# Designing a minibinder against a Bacillota stress-response A/B barrel protein

The target is a stress-response A/B barrel domain-containing protein from Bacillota.

Target sequence: MIRHVVMWKFRPGTEAEQNRFFEGLRGLQGVIPQLLRCEVAVNVGKGNYDAVLVSDFASLQDLETYKNDPRHKAVSALCKSIREDRVAVDYEF

Starting binder: MSDDDDSSNLRRLFEILNEAAEAARKAGGPEDFEEEFKEEVRRSGLPLSEELMATAAAMLEAFAKALRRRDDDDDDDDDDDDDDG

Predicted complex (target, then binder):
């Protein structure tokens, strides 16, 4: 099993776009078969990162298939338009 | 609606991470970050299942990776990838 963890910092004033991005990510579950679990949490307090994604895949190959899915790429493009920073870790679990 | 909702636990863990990161930044280094995070997790009363512990470790690693980026002071811009989620 592979867990894909991502954290972002977003431009101030993009909350509506952020929510569309989070809804977009959550909407991929049940649509892209490789995405086994998708959880997004938002930091409402003081801190460095504004949101975190935790997502699960059966393998690195399945993660790559998910990354290349056009539905995922459309959601990712929205994030690129609003994010200022991104960090990710993939680990076997 | 239960207290064991994974989304609620993830949110609480993420808040603790951000608090520990702020404390470590004030203390001047990433080495204090892990200890601050562990202490805040213990103080929070958050149930520490194996799954939650693994998620915490991944968040720590992601944050440590970001700090190494800043310490290296290189123009390491790997955000041209297709993977934002």
């Amino acid at each position: 099993m592979i867990r894909h963890v991502v954290m972002w910092k977003f431009r101030p004033g993009t909350e509506a776009e952020q929510n569309r991005f989070f809804e977009g990510l959550r909407g991929l579950q049940g649509v892209i078969p490789q995405l086994l679990r998708c959880e997004v949490a938002v930091n409402v307090g003081k801190g460095n990162y504004d949101a975190v994604l935790v997502s699960d895949f059966a393998s690195l190959q399945d993660l790559e298939t998910y990354k290349n899915d056009p539905r995922h790429k459309a959601v990712s493009a929205l994030c690129k338009s609003i994010r200022e920073d991104r960090v990710a870790v993939d680990y076997e679990f | 609606m239960s207290d064991d909702d994974d989304s609620s636990n993830l949110r609480r863990l993420f808040e603790i991470l951000n608090e520990a990161a702020e404390a470590a930044r004030k203390a001047g280094g990433p080495e204090d970050f892990e200890e601050e995070f562990k202490e805040e997790v213990r103080r929070s009363g958050l149930p520490l299942s194996e799954e939650l512990m693994a998620t915490a470790a991944a968040m720590l690693e992601a944050f440590a990776k970001a700090l190494r980026r800043r310490d290296d002071d290189d123009d390491d811009d790997d955000d041209d990838d297709d993977d934002d989620g």

All structures and outcomes described here are computational predictions, not experimental measurements.

## Helix 3 and the acidic tail

The first mutant, E51->A/R69->A/D84->Q, is strongly disfavored by the calculation. In the starting binder, E51 on helix 3 forms salt bridges with target R3 and R37, and R69 on the same helix pairs with target D85. Binder D84, in the C-terminal tail, pairs with target R83 and R86. The substitutions remove all these charges, and no reliable bound model emerges. Lost charge complementarity is a plausible cause, but no single position can be blamed.

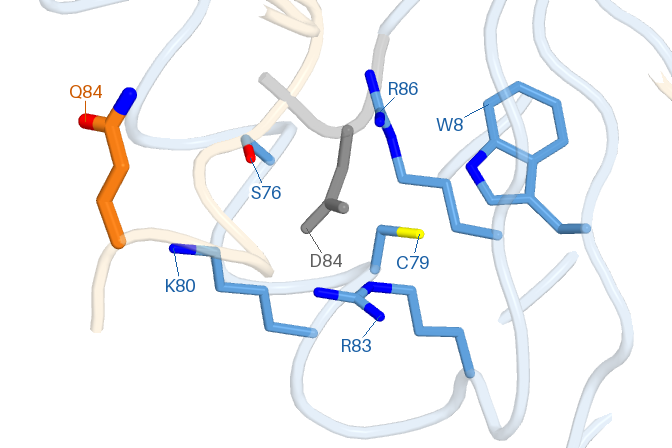
D84->Q overlaid on the earlier pose near target W8, R83 and R86, with the old side chain gray, the new one orange and target residues blue. These views use one predicted model apiece and draw its polar contacts as dashes; the text counts only contacts that most of the models share.

E51->A/D82->E is also far inferior to the starting design by the score, and its placement is uncertain. Binder D82 only grazes target S76 and K80, and glutamate keeps its charge. Suspicion therefore falls on binder A51, which cannot pair with the target arginines, although it is never tested alone.

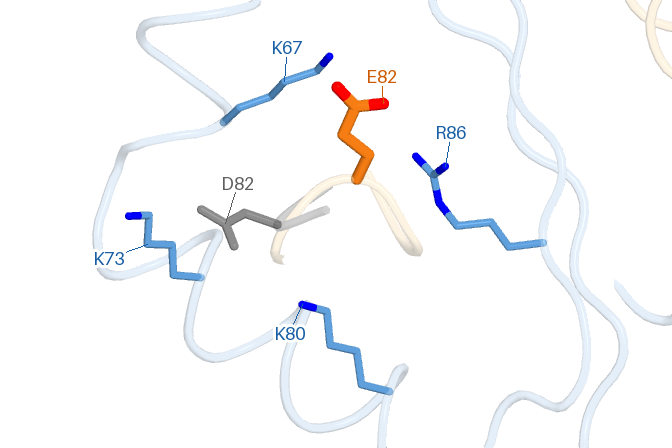
D82->E overlaid on the earlier pose, with target K67, K73, K80 and R86.

## The middle of helix 1

With L17->K/D80->S, predicted binding is much weaker. Binder L17 rests against M7 on the target's sheet, while D80 in the tail hardly reaches target K80. The mutant has no dependable pose. A charged lysine in a hydrophobic contact is the likelier problem, since burying a charge without a partner is costly.

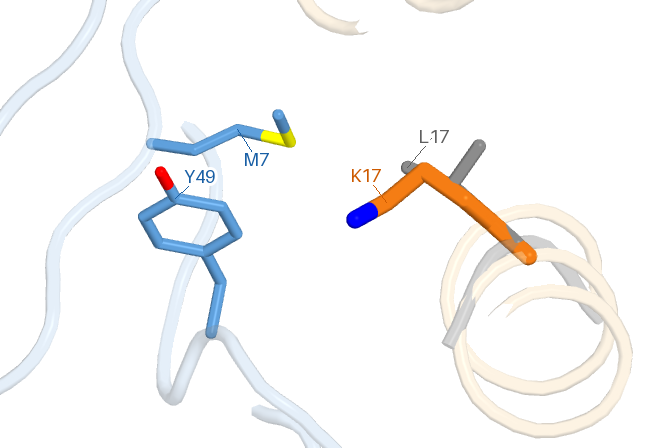
L17->K overlaid on the earlier pose, beside target M7 and Y49.

L17->W alone is predicted to impair binding severely. Again the binder cannot be placed with confidence. Tryptophan is hydrophobic but much bulkier than leucine, so together with the lysine mutant it suggests that the space beside target M7 needs a nonpolar side chain of moderate size.

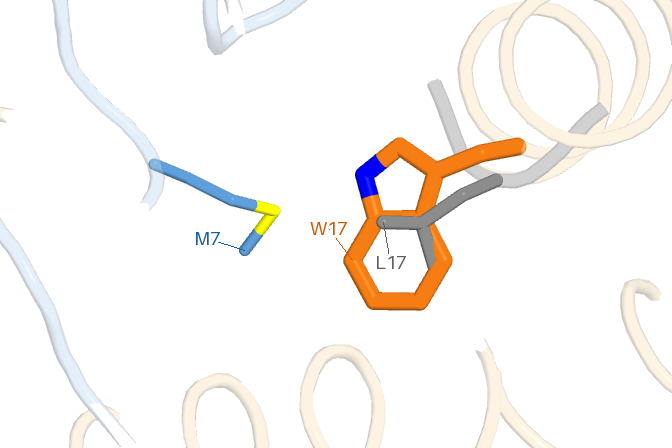
L17->W overlaid on the earlier pose, next to target M7.

## Charged patches and the tail

The calculation favors E51->D/D84->S, which becomes the incumbent. Binder D51 is shorter than glutamate yet keeps the salt bridges to target R3 and R37. Binder S84 gives up the aspartate's pairing with target R83 and R86 and instead lies against target F21 and S76. A small neutral residue may fit better near that aromatic ring, but the gain belongs to the two substitutions jointly. Elsewhere, binder F63 loses contact with target M7.

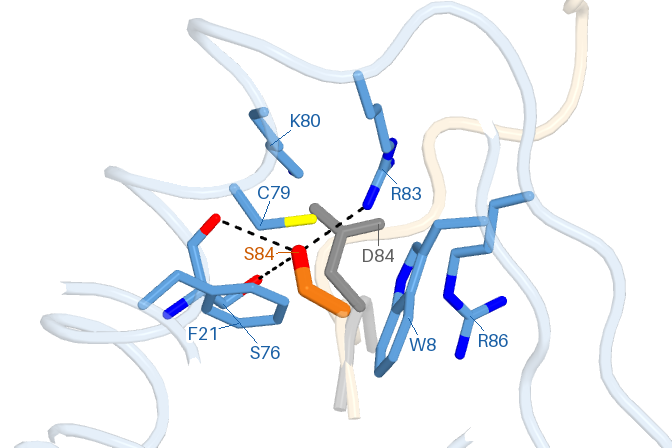
D84->S with target W8, F21, S76, R83 and R86.

D6->R leaves predicted binding essentially unchanged and is not kept. Binder D6, early in helix 1, sits near the like charge of target E39. Arginine turns this into a salt bridge, and binder F63 regains target M7. However, the new positive charge lies near target R37, so one repulsion may simply replace another.

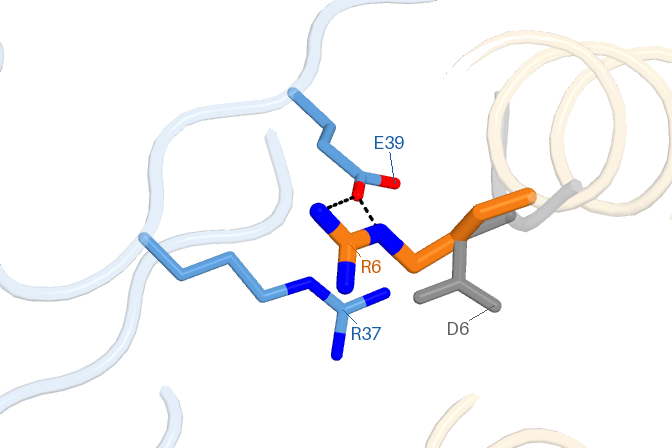
D6->R beside target R37 and E39.

N18->D/E50->P/S84->D is far inferior by the score and yields no trustworthy complex. In the incumbent, binder N18 hydrogen-bonds to the backbone of target N48 and Y49, and aspartate lacks its side-chain hydrogen-bond donor. Binder E50 has no stable target contact, but proline could disturb helix 3. Position 84 leaves behind serine's contacts with target F21 and S76 and reverts to a residue that the starting design accommodates, so that change alone seems unlikely to explain the collapse.

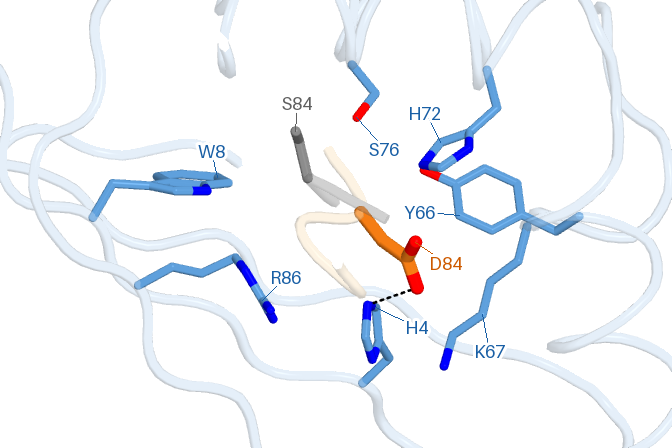
S84->D with target W8, Y66, K67, H72 and R86.

## Helices 1 and 3 on the target sheet

F14->L is predicted to improve binding and is carried forward. On helix 1, binder F14 spreads across target M7, V42, N43 and the stretch from Y49 to V52. Leucine touches a smaller patch, made of target N43, A51 and V52. Meanwhile binder M59 gains contact with target M7, while binder N18 and K65 lose some packing. The smaller side chain may let the helices settle more comfortably on the sheet, which would explain how a narrower footprint can be preferred.

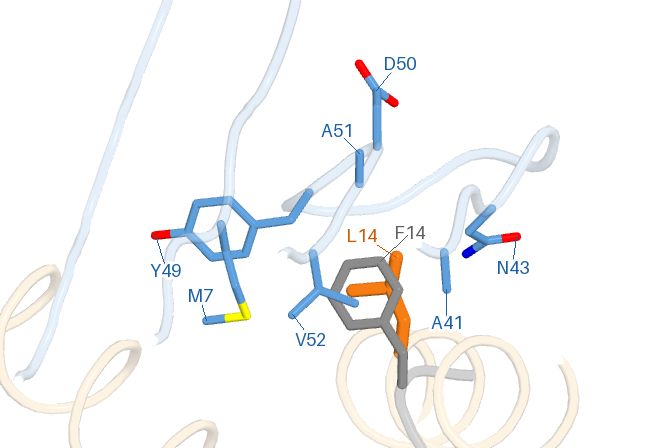
F14->L among target M7, N43, Y49, A51 and V52.

Predicted binding falls sharply with R11->H/F63->P, and the pose becomes unreliable. Binder R11 merely brushes target A41 and V42, whereas binder F63 lies against target N48 and Y49. Proline removes that aromatic surface and interrupts the backbone hydrogen bonding of helix 3, making it the more likely culprit.

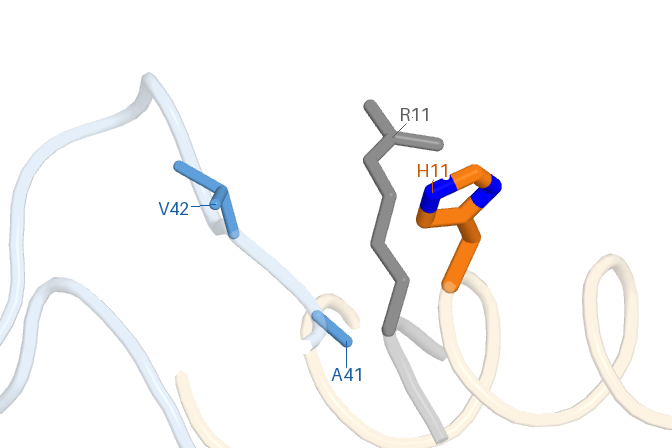
R11->H overlaid on the earlier pose, near target A41 and V42.

## The two ends of the binder

D3->R/D6->R/G85->S is superior by the score and becomes the incumbent. Binder position 3 has no persistent contact with either side chain, and R6 again pairs with target E39 while sitting near target R37. At the C terminus, binder S85 keeps glycine's backbone hydrogen bond to target Y66, adds one to target H72 and touches target L53. Binder L17 also gains target Y49, and binder D83 hydrogen-bonds to target H72. Since D6->R was neutral alone, the gain probably needs at least one of its companions.

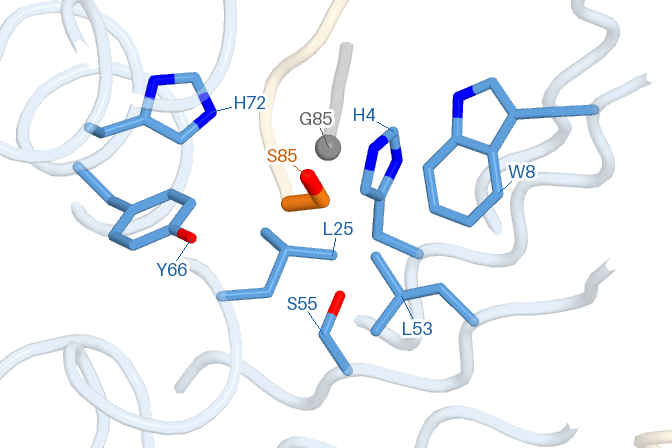
G85->S with target H4, W8, L53, Y66 and H72.

D79->A makes no appreciable difference to the score, so the incumbent stands. Neither side chain at this tail position engages the target consistently, and the charge appears dispensable.

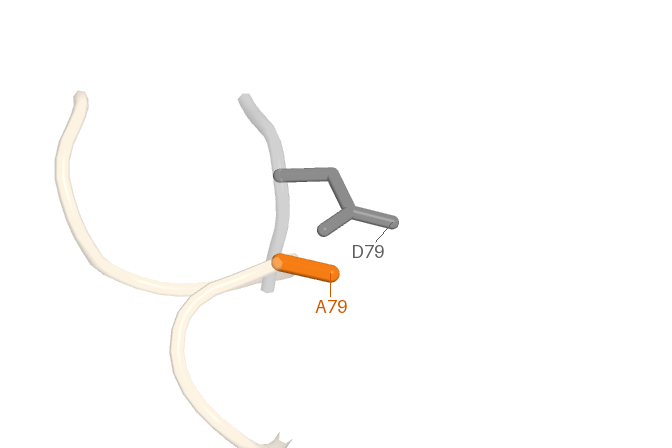
D79->A, with no target residue close enough to draw.

The calculation strongly disfavors R6->K/L14->M/D82->Y. Binder K6 still touches target E39 but loses the salt bridge. Binder M14 reaches target M7 and Y49 in addition to leucine's partners, resembling the earlier phenylalanine. Binder D82, which in the incumbent forms a salt bridge and a backbone hydrogen bond with target R86, becomes a tyrosine with no lasting contact. The recently gained contacts of binder L17 and D83 also disappear. Lost charge pairs and a poorer fit at position 14 could both contribute.

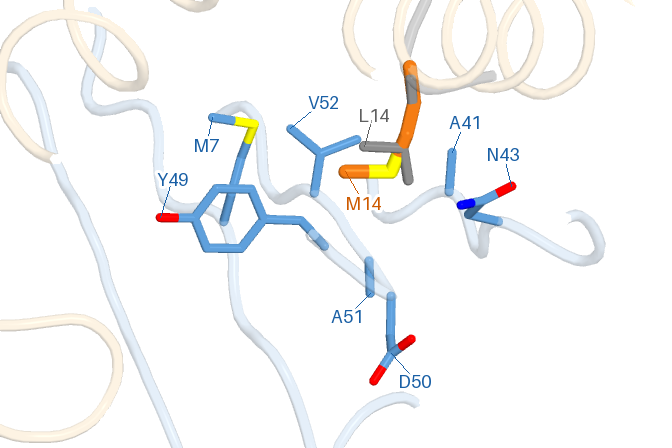
L14->M among target M7, N43, Y49, A51 and V52.

S7->I/S8->R gives stronger predicted binding, and both substitutions are kept. In the incumbent, binder S7 only skims target V40 and A41, whereas isoleucine packs against target E39 and A41. Position 8 stays clear of the target. Binder R3 now touches target E39 and hydrogen-bonds to the backbone of target C38, and binder D82 meets target K67, though binder L10 loses target E39. Isoleucine plausibly fills a gap between helix 1 and the strand, but an indirect contribution from binder R8 cannot be excluded.

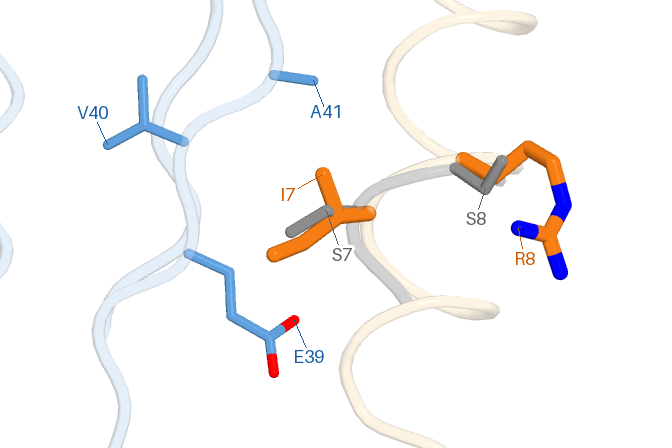
S7->I and S8->R with target E39, V40 and A41.

## Around the rim of the interface

R11->Q/D79->A is about level with the incumbent by the score and is not adopted. Binder R11 now rests on target V42, and glutamine exchanges that packing for a hydrogen bond to the same residue's backbone. Binder A79 gives up only fleeting contact with target R83 and R86, and binder A66 loses target V87. Position 11 seems able to use either long polar side chain.

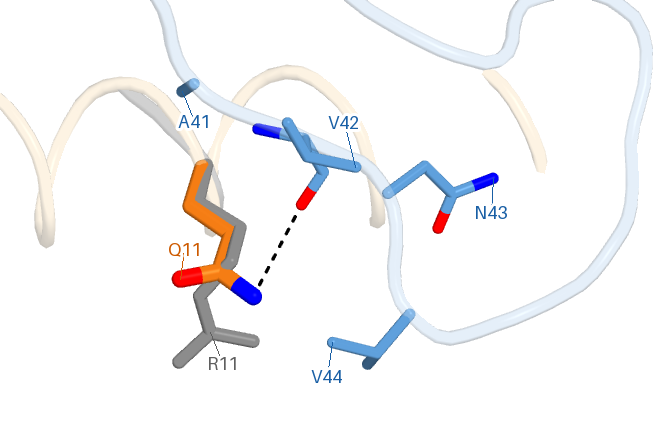
R11->Q near target A41, V42, N43 and V44.

The calculation is likewise indifferent to M53->R/D79->A, which is set aside. Binder position 53 on helix 3 makes no regular contact as methionine or arginine, and neither does A79. The tail rearranges: binder D83 gains target K67 but loses its salt bridge to target R83, and hydrogen bonds shift at binder D82 and S85. This suggests that the tail has several comparable arrangements.

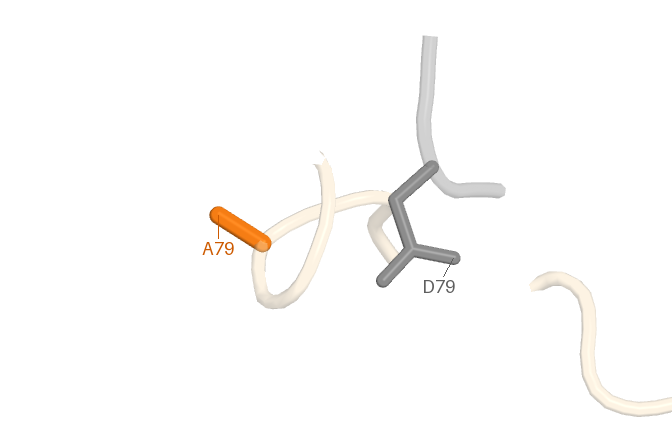
D79->A with the old binder overlaid on the new pose and no target residue near enough to show.

D80->S has no clear effect on predicted binding, so aspartate stays. Serine loses the salt bridge that binder D80 now makes with target K67, and binder D82 also lets go of that lysine. An exposed ion pair on a flexible tail may be worth little. The result also supports L17->K as the damaging half of the earlier double mutant, although the background has changed.

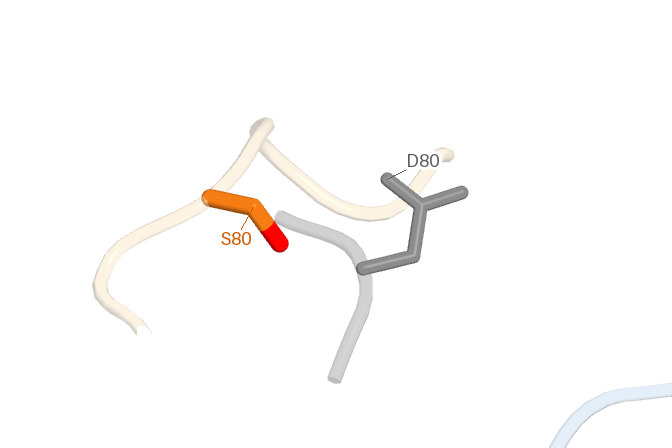
D80->S with the old binder overlaid on the new pose and no target residue within drawing range.

## Side chains facing the strands and elsewhere

R6->Y/R69->H/D81->E is inferior by the score. Binder Y6 lies against target R37 and E39 without a salt bridge, although binder R3 takes up pairing with E39 and binder I7 loses contact with it. Binder H69 no longer reaches target D85. Binder E81, despite keeping its charge, loses aspartate's salt bridge to target K80 and its backbone hydrogen bond to target S76. The decline may reflect these losses together.

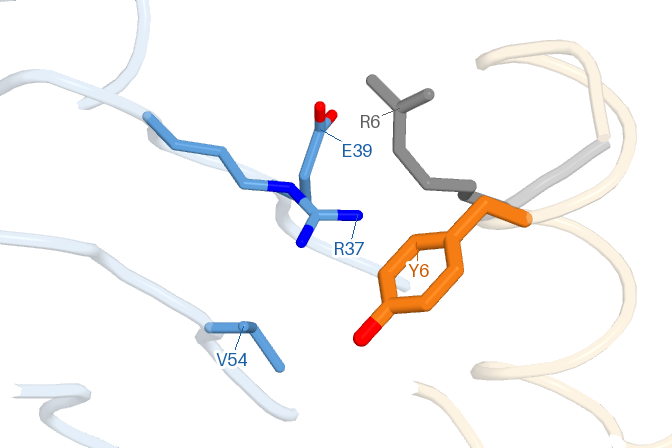
R6->Y beside target R37, E39 and V54.

A62->H on its own is predicted to weaken binding greatly. Binder A62 on helix 3 sits against target V87 and V89. Histidine gains a hydrogen bond to the backbone of target A88 and still touches V89, but its neighbors pay for it: binder A58 loses target V5, M59 loses V52 and E61 loses V89. The ring probably props the helix off the sheet. A new salt bridge from binder D81 to target K67 does not compensate.

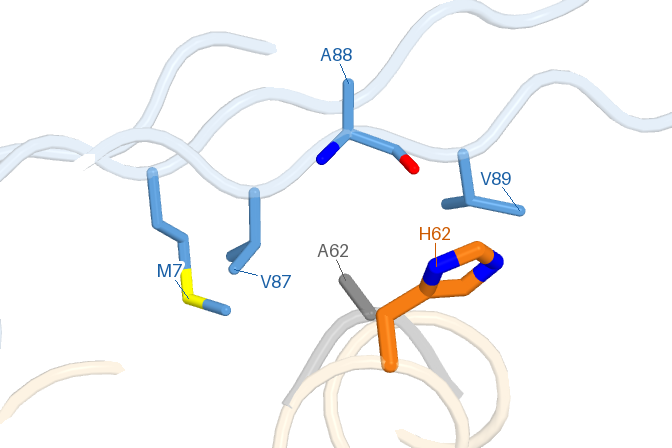
A62->H with target M7, V87, A88 and V89.

K26->R/D71->E is neither favored nor disfavored, and the incumbent remains. Both substitutions conserve charge, on binder helices 1 and 3 respectively, at positions that make no sustained contact with the target before or after.

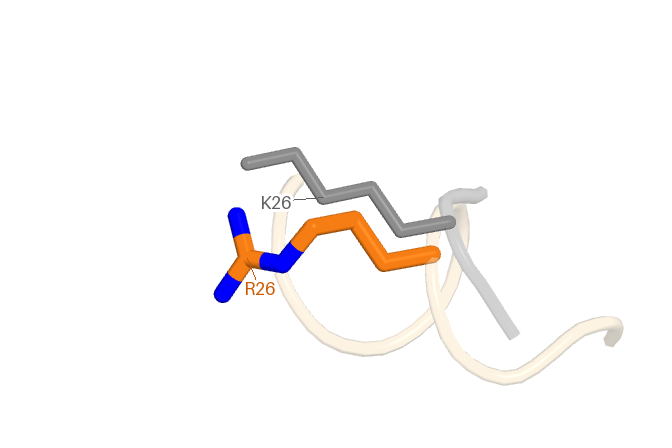
K26->R, with no target residue nearby to display.

## The resulting design and what the target prefers

The best design carries D3->R/D6->R/S7->I/S8->R/F14->L/E51->D/D84->S/G85->S. It is far superior to the start by the score, and its interface is predicted with confidence.

Final binder: MSRDDRIRNLRRLLEILNEAAEAARKAGGPEDFEEEFKEEVRRSGLPLSEDLMATAAAMLEAFAKALRRRDDDDDDDDDDDDDSS

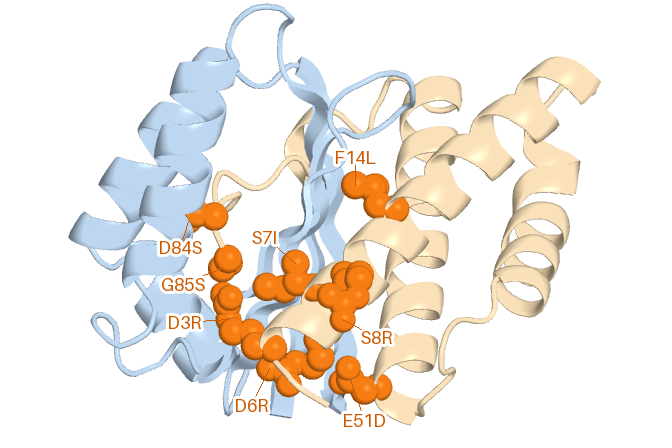
The whole final complex, with the target pale blue, the binder pale orange and side chains that differ from the start as orange spheres.

The predictions favor two helices lying closely on the target's sheet. On binder helix 1, I7, L10, L14 and L17 cover target A41, V52, V54 and M7. Medium-sized aliphatic side chains suit this surface: leucine is preferred to phenylalanine at 14, and both tryptophan and, probably, lysine are to be avoided at 17. On binder helix 3, A58 and A62 approach target V5, V87, V89 and Y91, and position 62 appears to need a small residue. Binder N18 and F63 meet the target loop at N48 and Y49. Mutants that put proline in helix 3 fare badly, though always alongside other changes.

Around this core, the calculations favor an acid at binder position 51 facing target R3 and R37, and the better designs keep binder R69 and R70 facing target D85. Arginine at binder 6 pairs with target E39 but brings no gain alone. In the tail, the preferred design uses aspartates at 81 to 83 near the target's lysines and arginines, followed by small neutral residues at 84 and 85 near target F21, Y66 and H72. Binder positions 11, 26, 53, 71, 79 and 80 tolerate at least some change. Above all, the predictions argue against adding bulk between the helices and the sheet, even when it offers a new hydrogen bond.